Nanobody design against a MADS-box protein

The binder covers a surface of a flowering-plant MADS-box protein where one face of a helix lies beside a strand and the loop that follows it. The patch mixes aromatic and aliphatic side chains with charged ones. All structures and binding effects described here are computed, not measured.

Target sequence: MGRGKVELKRIENKINRQVTFAKRRNGLLKKAYELSVLCDAEVALIIFSNRGKLYEFCSGPSMAKTLERYHRCSYGALELHHQPEIETQRRYQEYLKLKSKVEALQQTQRNLLGEELEHLDVKELEQLERQLDSSLKQIRSNKTQQMLDQLSDLHRKRCCWKLTVS

Starting nanobody: QVQLQESGGGLVQPGGSLRLSCAASGTISDDAPLGWYRQAPGKERELVASIIDEDLIKYAESVEGRFTISRDNVKNTLYLQMNSLKPEDTAMYYCRDYFENSWGQGTQVTVSS

Here is the predicted structure of the unmutated complex.
């Protein structure tokens, strides 16, 4: 228990600190919301407690999109060739390149599955048709070759009776 | 720890109406911002509407005039009245408590003929 007020004061300070954090955190979250609604501001708020618990608010559609906007603004203000943090800038540029490739592949996948075709013109639809036809031909060719390999293997296993008949 | 549970989803024809409810397992602060989000297959989750009180409401542009958000602080329940439903409103709908950074499990809304 310790000796008098020093022990009790430490315990009360920890409890008071926890109550203060929760109250001030919620007040900050409310103000972030009000700012976003009343001033049409895009706001992101990220708070980690001293125990590592995450509290967040994002006025936009997702925190990820707001963070992407933040990164674009931060890196867009700096010239790529003159950055003192070249490694960080290079990693971010690689991230943007990979992200763009992923998004393009996802769009192609949706179109190949017959989704979101209304955004394609006739020429793009014809290109998609040719791509699907080519893929189907490749699938059929591989299927035929596997069946031929199986037939050839079975023929080899029976070769003895064929040679002796004649 | 407050748990959220959505209900009221279902299948409805275009032009129809649905009312979604989000019940909390405990007390929700009157000051807490609450919101409805939706996620269609293959798309990111997007804000539909949010509220603190009647003076602090936000709607997505795509639903303004058709949807109405409200809350009942006595029942600890959040509502979304959805009128003039369109096929593009088809999605899983989630409620959110911003103070707790918590989400419900979702309720499916499907608009098709």

Numbering is sequential along each chain, not by an antibody scheme. Target residues are marked as such, and all others belong to the binder. The baseline is the best design so far, and each variant is built on it.

With D31T, S50A, L56M and F99V, the binder is predicted to hold the target far less firmly. In the baseline, D31 in CDR1 forms a salt bridge with target K30. In CDR2, S50 hydrogen-bonds to target Y33 and L56 rests against target E34 and L38, while F99 in CDR3 covers target N26, L29 and K30. The variant cannot be placed reliably, and the loss of a charge, a hydroxyl or a ring could each contribute.

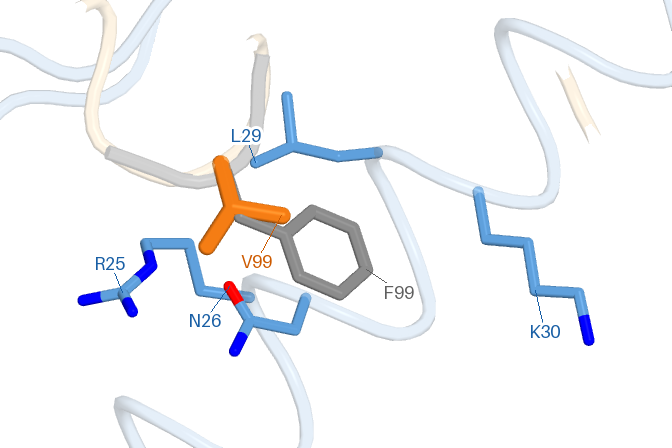
F99V on the baseline pose near target N26, L29 and K30, with the old side chain gray, the new one orange and target residues blue. These views use one predicted model apiece and draw its polar contacts as dashes; the text follows the consensus of the predictions, so the two can differ.

S50R and Y98L render the modelled binder less sticky toward the target. A long, charged side chain replaces the serine against target Y33, and CDR3 gives up the ring that lies on target F57. No dependable pose emerges to show which matters more.

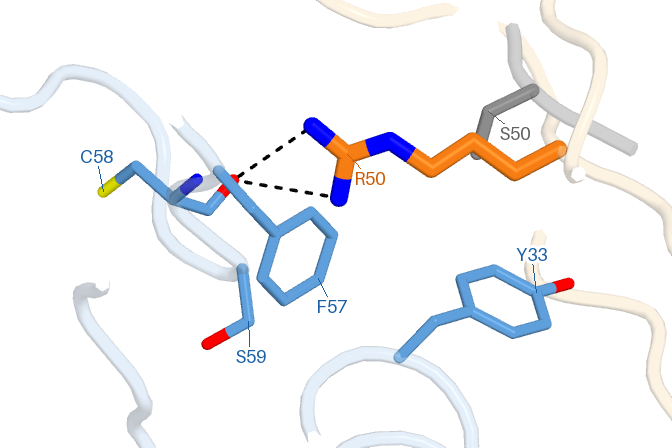
S50R beside target Y33, F57, C58 and S59.

For S50V with I51L, predicted engagement falls far below the baseline. Both original residues make backbone hydrogen bonds to target Y33, and S50 adds one through its side chain, which valine cannot do. The variant has no clear binding position.

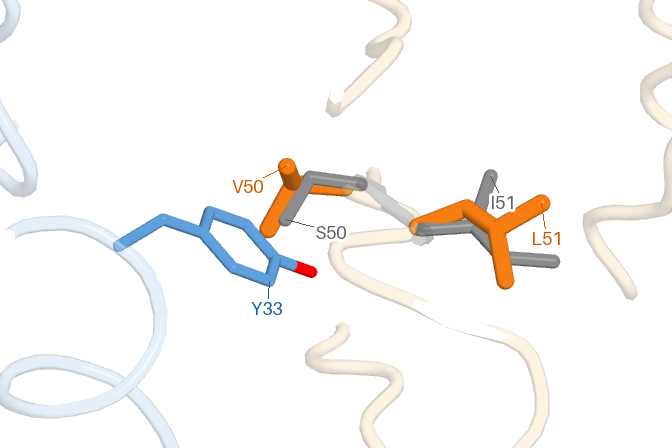
S50V and I51L on the baseline pose beside target Y33.

S50V alone makes predicted binding much weaker, again without a reliable pose. This replacement is therefore enough to do the damage, probably because the spot against target Y33 suits a small side chain bearing a hydroxyl.

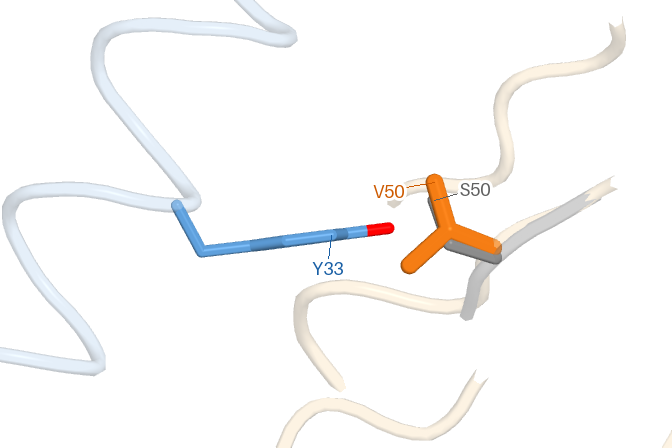
S50V on the baseline pose beside target Y33.

With P33I and I52G, the binder is expected to hold the target more firmly. P33 in CDR1 touches only target Y33, whereas isoleucine also reaches target L29 and K30. Glycine gives up the packing of I52 against target K30 and Y33, but neighboring D53 gains a salt bridge to that lysine. Shifting hydrophobic bulk from CDR2 to CDR1 may seat the helix better, though neither replacement is tested alone. Both enter the baseline.

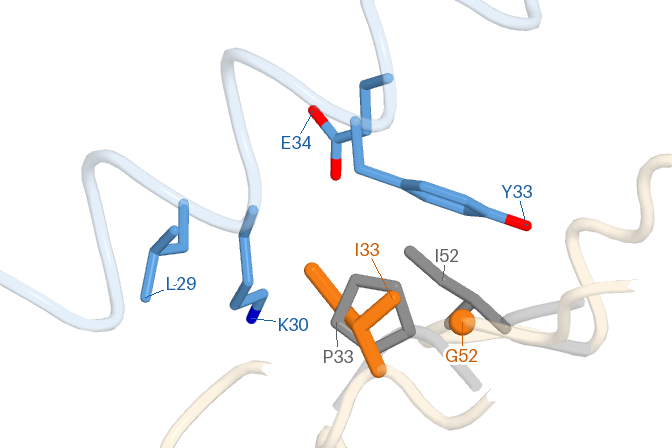
P33I and I52G with target L29, K30, Y33 and E34.

I51S, L56N, K58T and F99I leave the binder less sticky in the prediction. In the baseline, L56 lies across target Y33, E34, V37 and L38, and K58 leans on target V37. The variant sits differently, with N56 at target Q18 and R51, T58 at target I11, I99 at target V19 and S51 lacking a steady partner. Reduced nonpolar contact with the helix may explain the move.

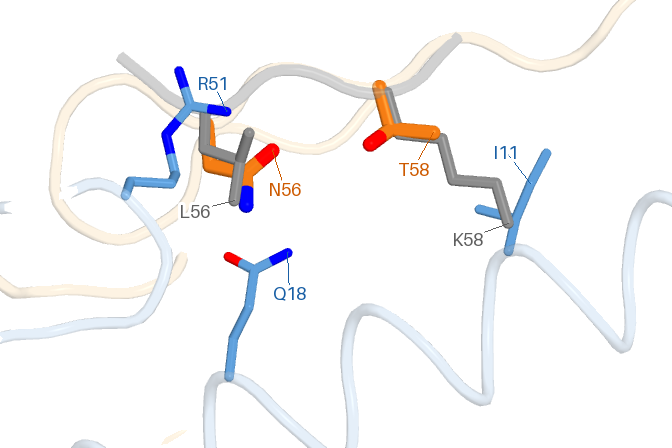
L56N and K58T near target I11, Q18 and R51, with the old binder overlaid on the new pose.

The computed effect of I57V and K58N is reduced engagement. The pose again changes: position 58 leaves target V37 to touch target I11 and hydrogen-bond to target K14. Since I57 only grazes the target, losing the long lysine is the likelier cause.

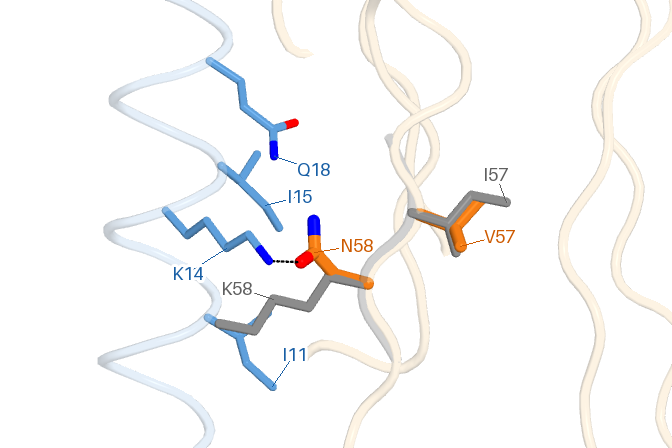
K58N and I57V near target I11, K14, I15 and Q18, with the old binder overlaid on the new pose.

L56M and I57V make little difference to predicted binding. Methionine covers target E34, V37 and L38 much as leucine does, and position 57 stays peripheral. New contacts appear, including a backbone hydrogen bond between framework L47 and target P61, while K58 comes off target V37. The baseline stays as it is.

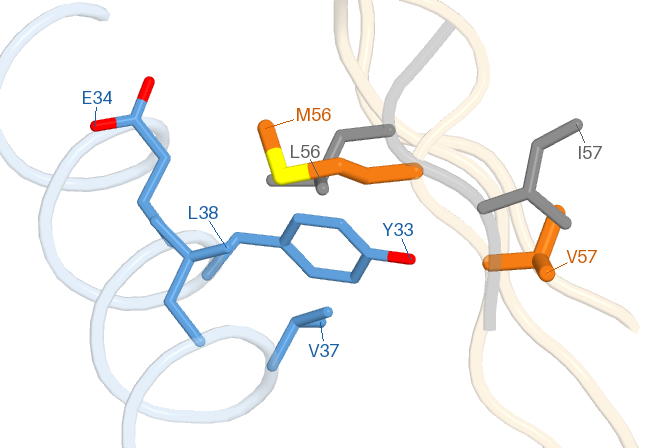
L56M and I57V with target Y33, E34, V37 and L38.

With L56M, I57V, F99N and N101Q, the modelled binder holds the target more firmly. N99 trades the broad contact of phenylalanine for a hydrogen bond to target N26, while still touching target L29. Q101 stays against target Y55, adds target E56, and moves its hydrogen bond from the backbone of target L54 to that of target E56. D31 loses its salt bridge. Because the first two replacements are neutral as a pair, the CDR3 changes probably supply the gain, alone or in combination. All four are carried forward.

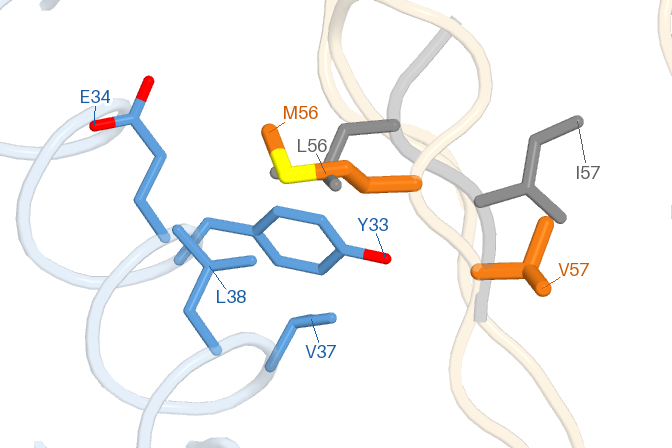
L56M and I57V in this variant, beside target Y33, E34, V37 and L38.

S50T, I51P, Y98R and Q101R are predicted to render the binder far less sticky, and no trustworthy pose results. Proline may distort the backbone that bonds to target Y33, while the arginines bring charge and length to positions fitted against target L29, Y55 and F57.

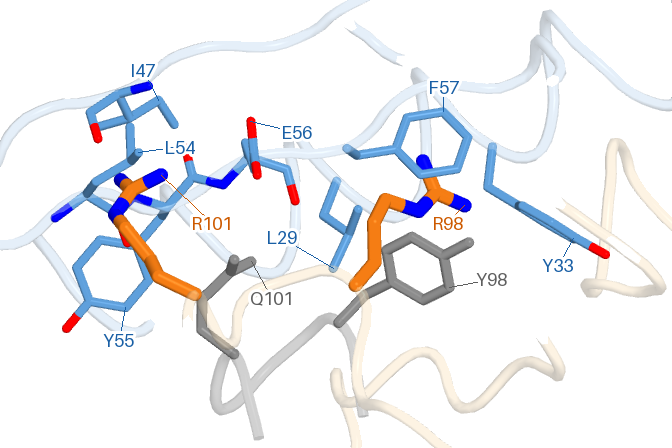
Y98R and Q101R on the baseline pose near target L29, Y55, E56 and F57.

Under I33L, G52V, D53Y and M56N, computed engagement is greatly reduced. L33 and V52 both contact target Y33, but S50 and I51 each lose a hydrogen bond to it. Y53 offers target K30 a hydrogen bond in place of a salt bridge, and the shorter, polar N56 no longer covers target E34, V37 and L38. Any of these losses could matter.

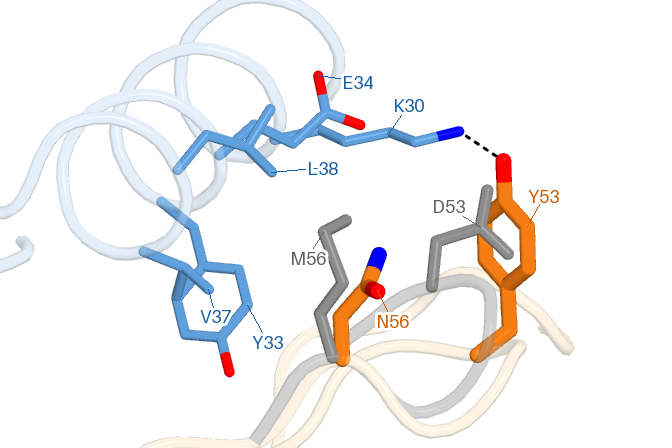
M56N and D53Y with target K30, Y33, E34, V37 and L38.

S50E and Y98F make expected binding much weaker, with no well-defined pose. Phenylalanine preserves the ring that meets target L29 and F57, so suspicion falls on the larger, charged glutamate beside target Y33.

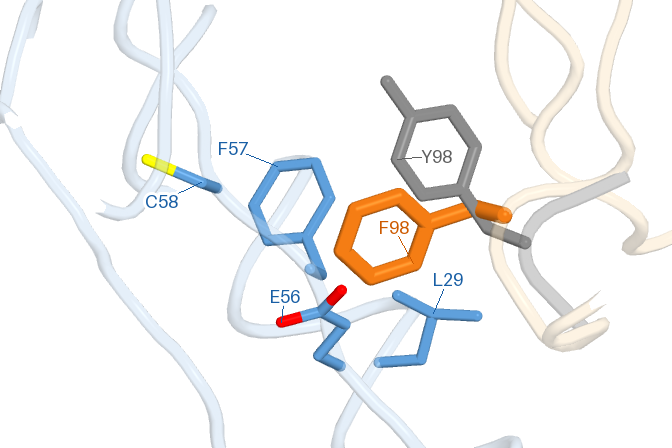
Y98F on the baseline pose near target L29, E56, F57 and C58.

With S50V, G52Y, V57L and N99M, the binder's predicted hold is far looser. Y52 gains contacts with target K30 and Y33, M99 lies along target N26, L29 and K30, and L57 remains marginal. However, the hydrogen bonds from positions 50, 51 and 99 disappear, and I33 leaves target L29. The result fits the harm from S50V alone, although the other replacements may add to it.

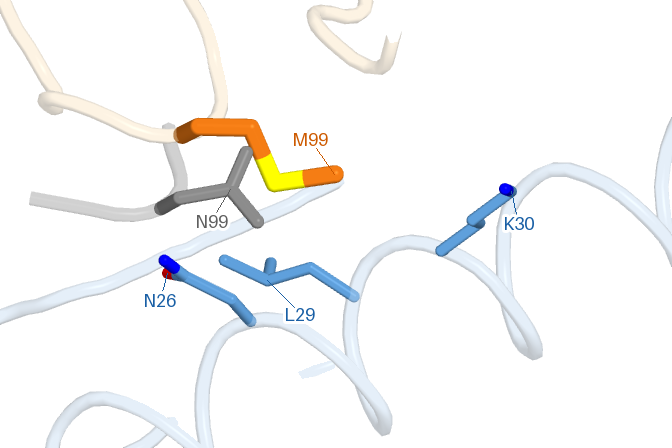
N99M with target N26, L29 and K30.

Y98F alone renders the modelled binder stickier and joins the baseline. The ring meets target L29 and F57 as before, and K58 gains a hydrogen bond to the backbone of target S36. This nonpolar spot may prefer a ring without a hydroxyl, though the contacts do not settle the reason. The result also points to S50E as the liability in the earlier pair.

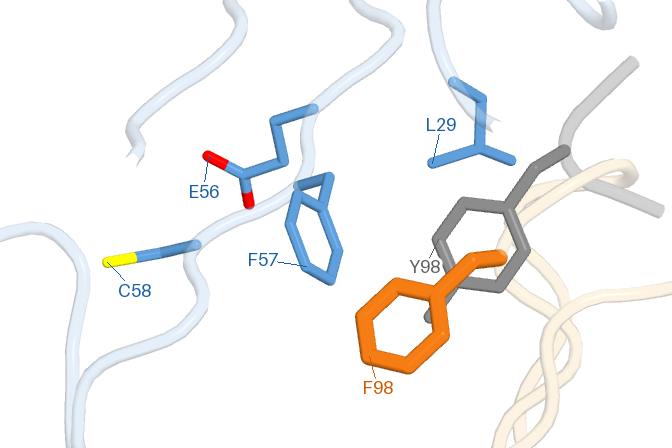
Y98F with target L29, E56, F57 and C58.

V57I leaves predicted engagement comparable to the baseline and is not kept. Either side chain only brushes target Y33 and V37. The salt bridge between R96 and target E56 disappears at no evident cost.

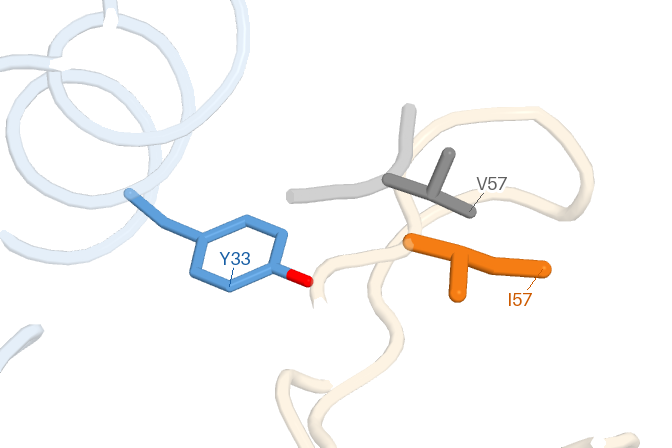
V57I beside target Y33.

G52A, R96M, F98G and Q101E make computed binding far weaker, and the binder cannot be placed with confidence. Glycine removes the ring from target L29 and F57. Removing the charge of R96 while adding a glutamate may also cause repulsion from target E56.

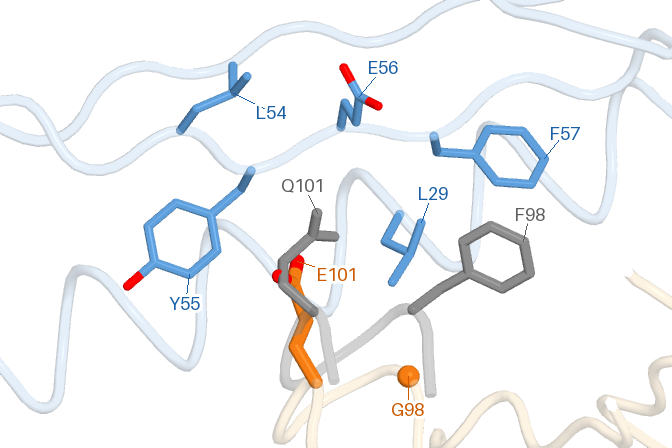
Q101E and F98G with target L29, L54, Y55, E56 and F57.

The best design overall carries P33I, I52G, L56M, I57V, Y98F, F99N and N101Q. It is predicted to bind far better than the starting nanobody, with moderate confidence in the modelled interface.

Final sequence: QVQLQESGGGLVQPGGSLRLSCAASGTISDDAILGWYRQAPGKERELVASIGDEDMVKYAESVEGRFTISRDNVKNTLYLQMNSLKPEDTAMYYCRDFNEQSWGQGTQVTVSS

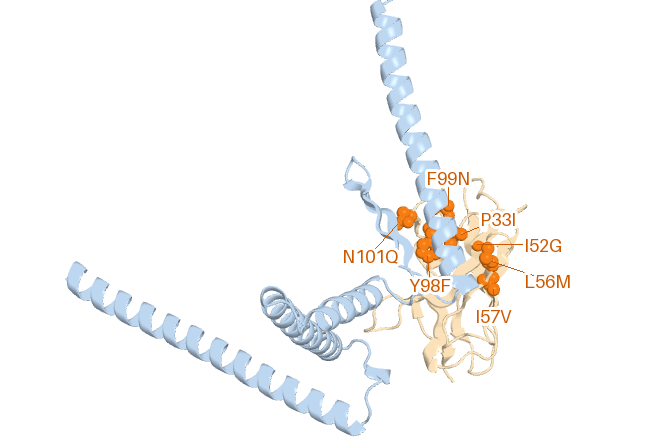
The final complex, with the target pale blue, the binder pale orange and side chains that differ from the start as orange spheres.

The predictions favor a binder organized around target Y33, with a small serine at position 50 and the CDR2 backbone supplying hydrogen bonds. Around it they favor nonpolar cover: isoleucine at 33, paired with glycine at 52, for target L29 and Y33, methionine or leucine at 56 for target V37 and L38, and phenylalanine at 98 for target L29 and F57. Polar side chains complete the interface, with D53 at target K30, K58 at target S36, N99 at target N26 and Q101 at the backbone of target E56. Position 57 accepts valine or isoleucine.

The clearest thing to avoid is replacing S50, since every variant that does so has weaker predicted binding. On evidence from combined replacements only, the predictions also disfavor asparagine at 56, a short polar side chain at 58 and loss of the aromatic ring at 98.